The target is small ribosomal subunit protein uS9c from Bryopsidineae.

Target sequence: MLSKIGRRKTAIANVLIYEGNGEIVINDLDLETYMQYNPFCIHLINKPFSILGLEGKYRTIIKVSGGGLVGQAEASLLAVARVLEKLNPSYRLILKNKGYLTQNAREKERRKYGLKKARKAPQFSKR

Starting nanobody, numbered sequentially along the chain: QVQLQESGGGLVQAGGSLRLSCAASGNPEDTRSIGWYRQAPGKEREFVAAIASSGYTIYADSVKGRFTISRDNAKNTVYLQMNSLKPEDTAVYYCASRGRKYWGQGTQVTVSS

Backbone model:
Amino acid sequence: MLSKIGRRKTAIANVLIYEGNGEIVINDLDLETYMQYNPFCIHLINKPFSILGLEGKYRTIIKVSGGGLVGQAEASLLAVARVLEKLNPSYRLILKNKGYLTQNAREKERRKYGLKKARKAPQFSKR
Amino acid sequence: QVQLQESGGGLVQAGGSLRLSCAASGNPEDTRSIGWYRQAPGKEREFVAAIASSGYTIYADSVKGRFTISRDNAKNTVYLQMNSLKPEDTAVYYCASRGRKYWGQGTQVTVSS
Repeated sequence: MLSKIGRRKTAIANVLIYEGNGEIVINDLDLETYMQYNPFCIHLINKPFSILGLEGKYRTIIKVSGGGLVGQAEASLLAVARVLEKLNPSYRLILKNKGYLTQNAREKERRKYGLKKARKAPQFSKR
Repeated sequence: QVQLQESGGGLVQAGGSLRLSCAASGNPEDTRSIGWYRQAPGKEREFVAAIASSGYTIYADSVKGRFTISRDNAKNTVYLQMNSLKPEDTAVYYCASRGRKYWGQGTQVTVSS
């Protein structure tokens, strides 16, 4: 039972994964219902499992807040990938090559004493 | 293994209200989230609202502010209170569980002008 956090713009996803039947639950709703049948968002969250051949093997619990549906799906994708990498380090190369272990935001906008360069510029209505 | 039974449909004039019920039975894991969908003649089935056993709710934009979904976990029954009904709300309303894996038979709602 492993958990990780993913962030995308103002969206935050906390993901917990353990052995199960492949069900994905977001904020206590099934994936498709939560994402209002948006095929892009549903596909994003399923992709790490499908490229690793893990359909049906895990139960995934996701808690999301902030941002819009697309941002929440991207934050969830990142968090899922991080949990899967920790679960089995051999998945890392595949997940990294697909870009699932990195945020799309280029610059780390974190304020960290001594390292600096944390900046949280609001992004309007975007992706 | 899951059974869903809708009730409460009928004919109502525009501006009126109806309350639909969806009685669910079966494995609790399969009825954790229950949603309402509707299908007008000649159109695809579309999402209306959903509620989790925790009480978390979501609504389609077209019904926000007019429809309210609620749940009685003791009876495993989900309700859809439909206010300010419009002719465009005319459809067969279905309840479904577990990502649309299980469906009821539907109840007709007709809104006349």

All structures and outcomes here are a model's predictions, not laboratory measurements.

Carrying S33V+Y56V, the binder is predicted to interact more weakly with the target than the starting design does. Originally, S33 in CDR1 rests against target L29 and hydrogen-bonds to D30, while Y56 in CDR2 lies against target N27, L29 and Y34. The variant cannot be placed reliably. Valine has neither serine's hydroxyl nor tyrosine's reach, so either loss could be responsible.

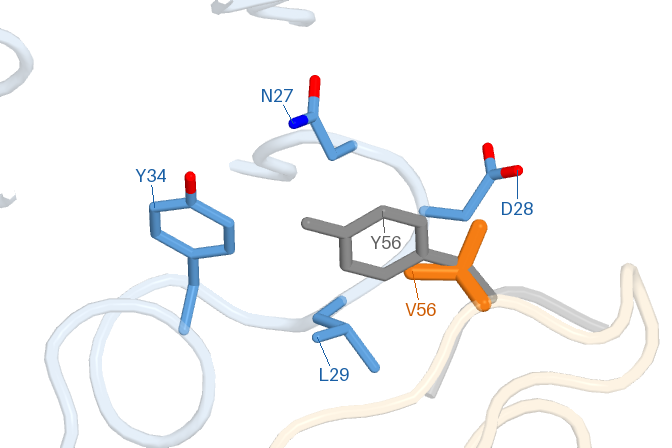
Y56V near target N27, D28, L29 and Y34, with the old side chain in gray, the new in orange and target residues in blue. Here and below, any dashes link polar atoms that lie close in one sampled model; only those that persist from model to model count as bonds in the text.

When introduced into the starting design, R32D+A50Y+R100L impairs predicted binding. R32 in CDR1 forms a salt bridge with target E23, A50 in CDR2 grazes target T33, and R100 in CDR3 leans on target Y37. No dependable pose emerges. Aspartate near E23 may turn attraction into repulsion, but the changes are not tested separately.

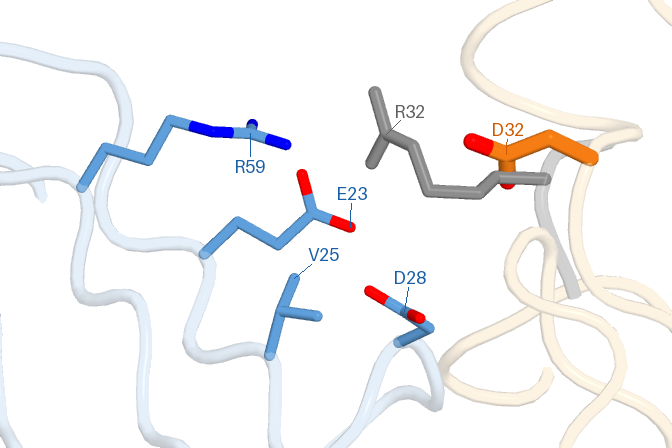
R32D near target E23, V25, D28 and R59.

Following R32L+S33Y+Y56M, the target is expected to be bound less well than by the starting design. The changes remove the groups that pair with target E23 and D30, along with the ring beside target Y34. With the variant's position uncertain, their individual costs are unknown.

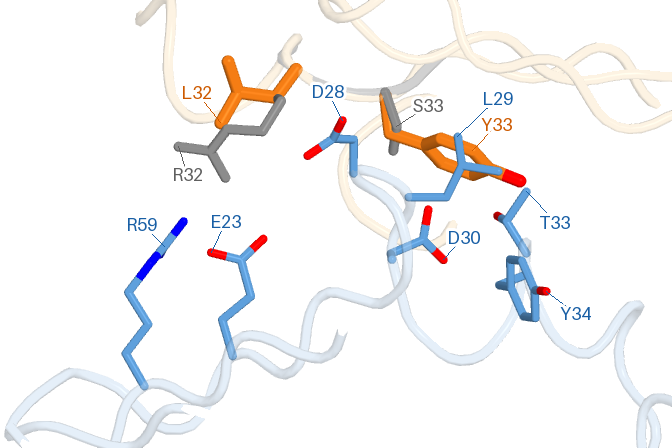
S33Y and R32L near target E23, D28, L29, D30 and T33.

With S33E+Y59P+R100T, the binder grips the target worse in the model, again without a trustworthy pose. S33 is the partner of target D30, R100 meets target Y37, and Y59 in CDR2 only brushes target Q36. Proline could distort the binder's backbone, but no single change can be blamed.

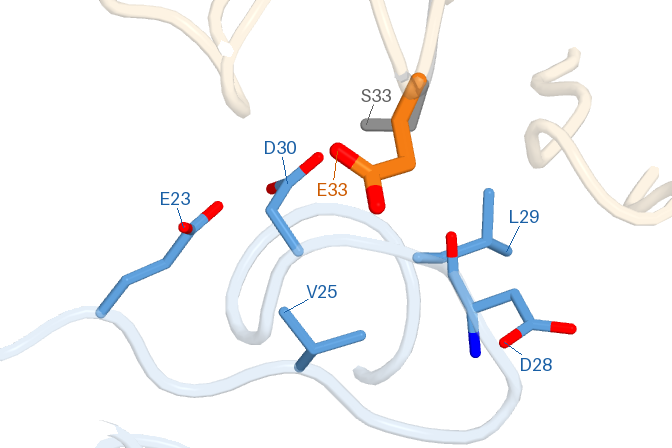
S33E near target D28, L29 and D30.

Predicted engagement of the target by the R32Y+R100K variant intensifies greatly. R32 pairs with target E23 but also sits near the like-charged target R59. Y32 hydrogen-bonds to E23 and spreads its ring over E23, V25, L29 and D30, and binder S33 gains a hydrogen bond to the D30 backbone. K100 gives up the contact with target Y37 and finds no lasting partner. The neutral, broad tyrosine seems the likelier source of the gain, though it is not isolated. Both changes are carried forward.

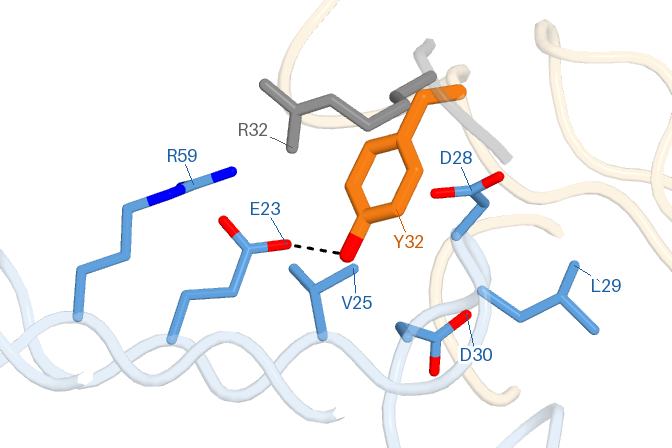
R32Y near target E23, V25, L29, D30 and R59.

For Y56V+G99R, the predicted call is that binding is sharply down from the best design so far. Y56 hydrogen-bonds to target N27 and covers L29 and Y34, whereas V56 touches only D28. In CDR3, the G99 backbone bonds to target D30 and T33; R99 keeps the former bond and adds a salt bridge with target E32. Binder Y32 also loses hold of V25 and D30. The new charge pair apparently cannot offset the lost packing.

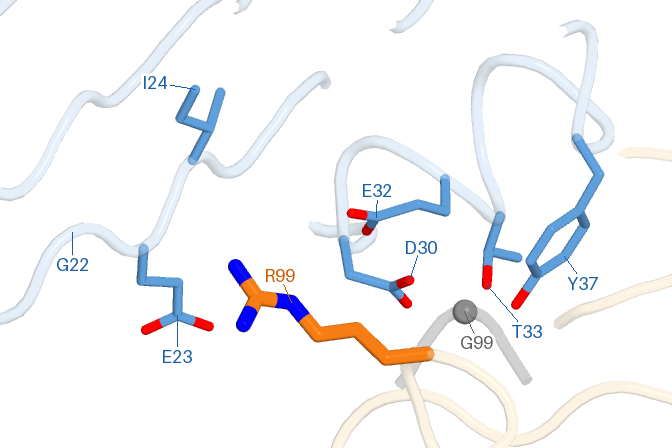
G99R near target D30, E32 and T33.

Carrying Y32I+R98Y+K100L, the binder forms a far weaker predicted interaction than the best design so far, and its placement is unresolved. R98 and K100 in CDR3 make little direct contact, but Y32 is central to this pose, and isoleucine cannot supply its hydrogen bond to target E23. Losing positive charge near an acidic surface may also matter.

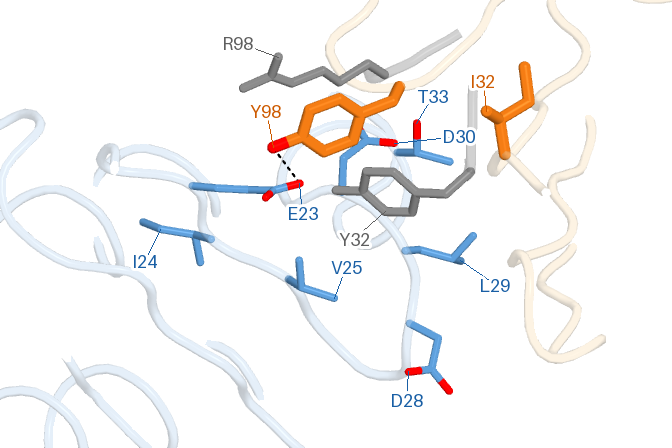
Y32I and R98Y near target E23, V25, L29, D30 and T33.

When introduced into the best design so far, Y56Q+R98Y severely impairs modelled binding, leaving no reliable pose. Glutamine could still hydrogen-bond to target N27, but lacks a ring to lay against L29 and Y34. R98 only skims target E23, D30 and T33, although its charge may help at a distance.

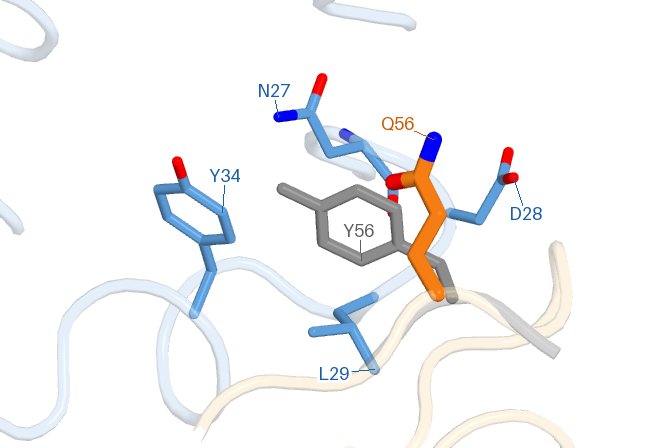
Y56Q near target N27, D28, L29 and Y34.

Following Y32R+A52I+G99N, the target is predicted to be bound far worse than by the best design so far. The variant, which the model cannot position with confidence, gives up the ring over target V25 and L29. It also enlarges A52 in CDR2, beside target D28 and L29, and G99, beside target D30 and T33. Crowding is plausible but unproven.

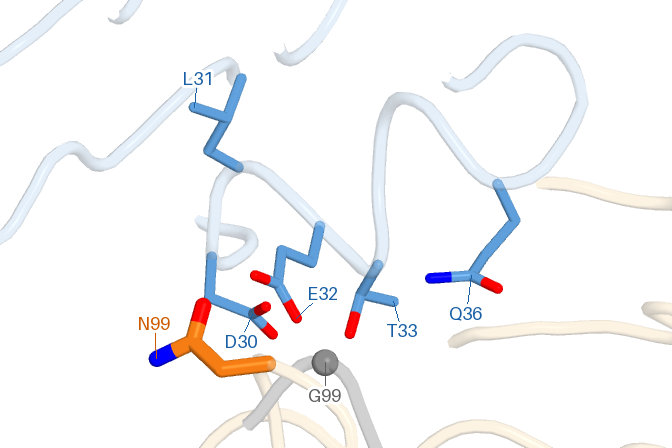
G99N near target D30, E32 and T33.

With I58L+G99T, the binder's computed grip is much worse, and no clear pose forms. I58 in CDR2 sits against target L29 and Y34, where leucine's different branching may fit poorly. Threonine could equally disturb the backbone bonds from position 99 to target D30 and T33.

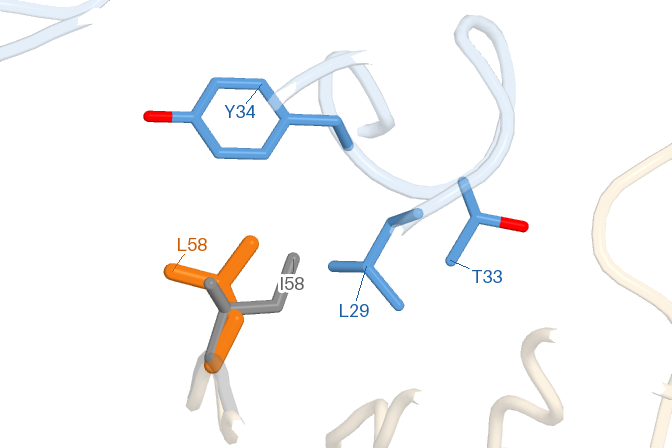
I58L near target L29, T33 and Y34.

Engagement by the I58V+G99F+K100R variant strengthens in the prediction, and the binder shifts on the target. F99 trades glycine's backbone bonds for packing against target E23, I24, V25 and D30, while binder Y32 leaves E23, V25 and L29. Unlike K100, R100 engages, forming salt bridges with target D30 and E32 and hydrogen bonds to T33 and Y37. V58 moves from target L29 and Y34 to Q36. CDR3 appears to take over the patch that Y32 held, so position 99 can accept a large residue when the pose adjusts. All three changes are kept.

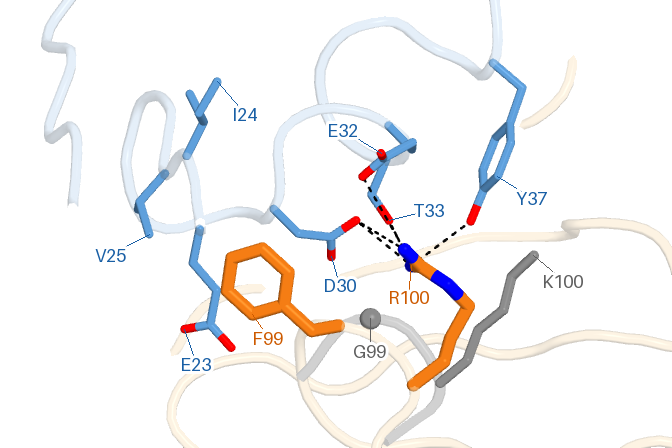
G99F and K100R near target E23, I24, V25, D30, E32, T33 and Y37.

The call for S33E alone is that predicted binding is up. In the shifted pose, S33 scarcely reaches target D28 and L29. The longer E33 lies against target L29 and T33 and hydrogen-bonds to T33 and the D30 backbone, gains that seem to outweigh the nearby negative charge of D30. Its earlier poor showing may therefore reflect the accompanying changes or the different background. S33E is carried forward.

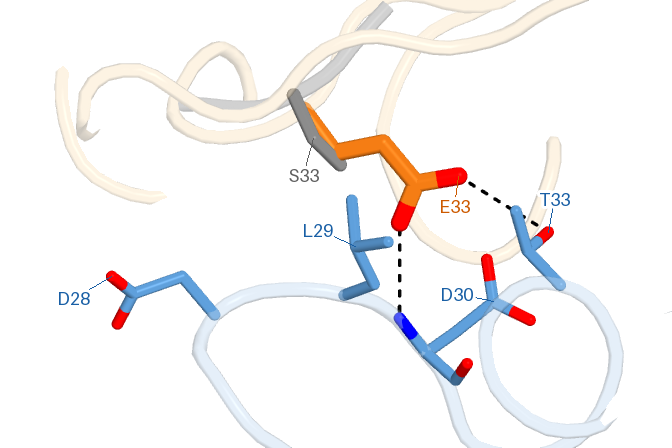
S33E near target D28, L29, D30 and T33.

Carrying E33S+F99G, the binder is expected to interact far more weakly than the best design so far. S33 still touches target L29 and bonds to D30, but loses T33. G99 offers only a backbone bond to D30 in place of the ring's broad contact. The pose shifts, binder Y32 returns to target E23 and V25, and the salt bridge between binder E29 and target R59 disappears. Since serine versus glutamate alone makes a smaller difference, losing F99 probably contributes.

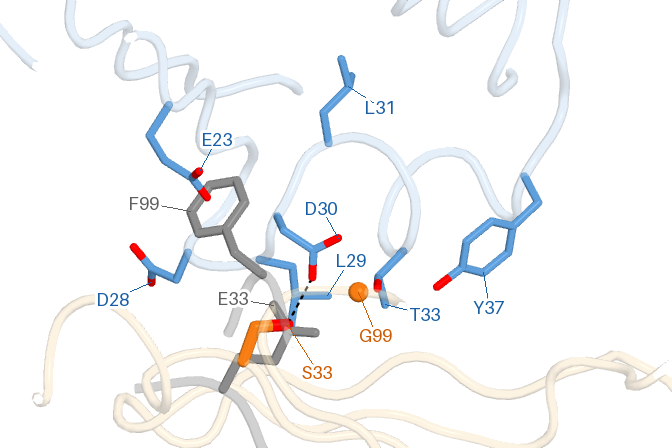
E33S and F99G near target E23, L29, D30 and T33.

When introduced alone, F99R impairs predicted binding. R99 forms salt bridges with target E23, D30 and E32 but abandons I24 and V25, and binder Y56 loses contact with target Y34. Despite the surrounding acids, covering this nonpolar stretch of strand seems worth more than exposed charge pairs, which compete with water.

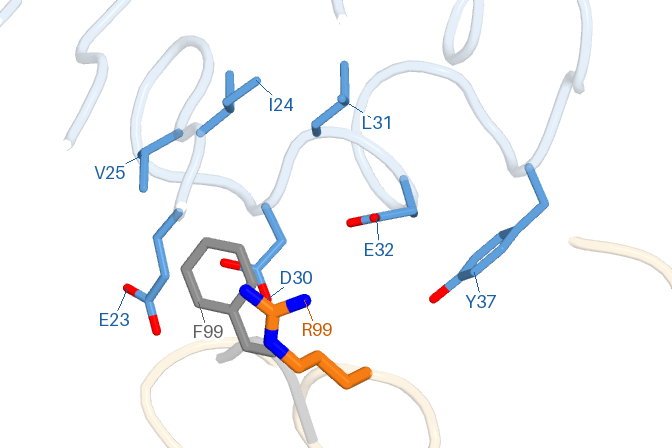
F99R near target E23, I24, V25, D30 and E32.

Following R98K+R100N, the target is expected to be bound much worse than by the best design so far, with no credible pose. R98 now rests against target V25 and D30 and bonds to the D28 backbone, while R100 pairs with target D30 and E32 and bonds to T33. Lysine keeps the charge but lacks arginine's flat, branched hydrogen-bonding group, and asparagine is short and neutral. Either could undo the CDR3 network.

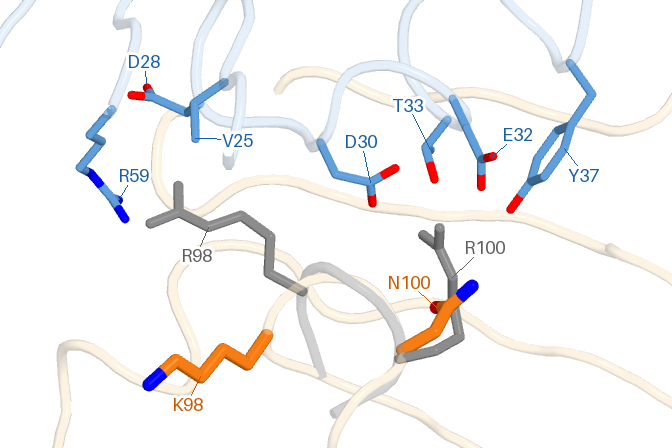
R98K and R100N near target V25, D28, D30, E32 and T33.

With T31I+Y32R, the binder grips the target better in the model. Neither T31 nor I31 in CDR1 makes a persistent contact. Y32 also lacks a partner in this pose, whereas R32 forms a salt bridge with target D28, and binder S54 gains contacts with D28 too. Arginine plausibly suits position 32 now that F99 covers V25, although a contribution from I31 cannot be excluded. Both changes are kept.

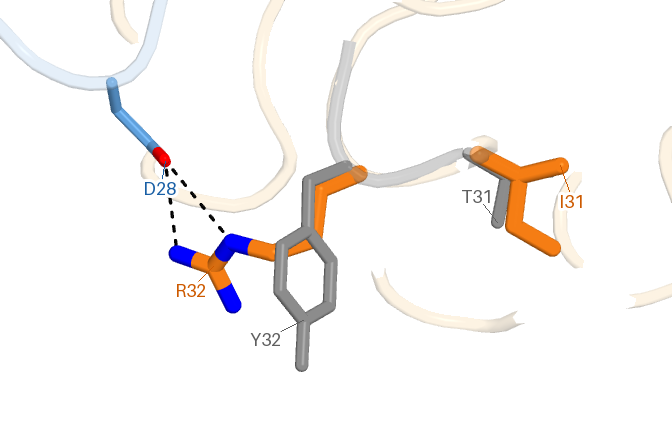
Y32R and T31I near target D28.

This last design is the best overall, with a confidently modelled interface and predicted binding far better than at the start. Positions 32 and 100 have returned to arginine, so the net changes are T31I+S33E+I58V+G99F.

Final sequence: QVQLQESGGGLVQAGGSLRLSCAASGNPEDIREIGWYRQAPGKEREFVAAIASSGYTVYADSVKGRFTISRDNAKNTVYLQMNSLKPEDTAVYYCASRFRKYWGQGTQVTVSS

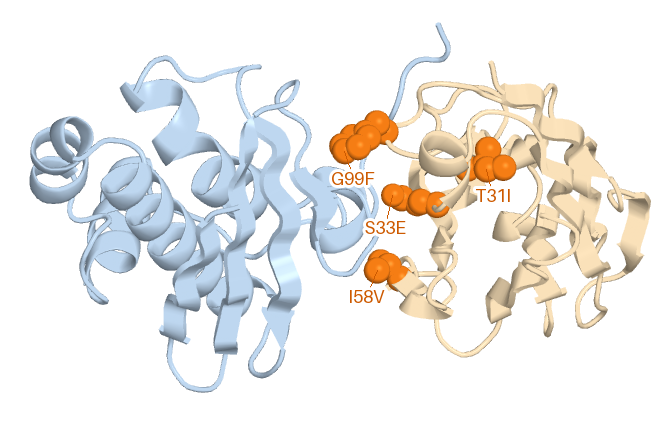
The final complex, with the target in pale blue, the binder in pale orange and side chains that differ from the start as orange spheres.

The predictions favor a binder that covers the nonpolar patches between target E23 and Y37 while pairing with the acids around them. An aromatic ring over target V25 is a recurring feature, supplied best by binder F99. Binder Y56 lies against target N27, L29 and Y34, with the small A52 and S54 beside D28 and the nonpolar V58 against L29 and Q36. Arginines at binder positions 32 and 98 meet target D28, R100 meets D30 and E32, and K101 meets E23. Among the binder's acids, E33 reaches target T33 and the D30 backbone, and E29 pairs with target R59. Framework Y37 and F47 contact the target's own Y37.

The predictions disfavor replacing F99 with arginine, even though it adds salt bridges. Designs that replace Y56 or R98 also fare worse, as does the one that shortens R100 in the later pose, though always alongside other changes. Preferences at positions 32, 33 and 99 appear to depend on the pose, so each side chain is best judged together with its neighbors.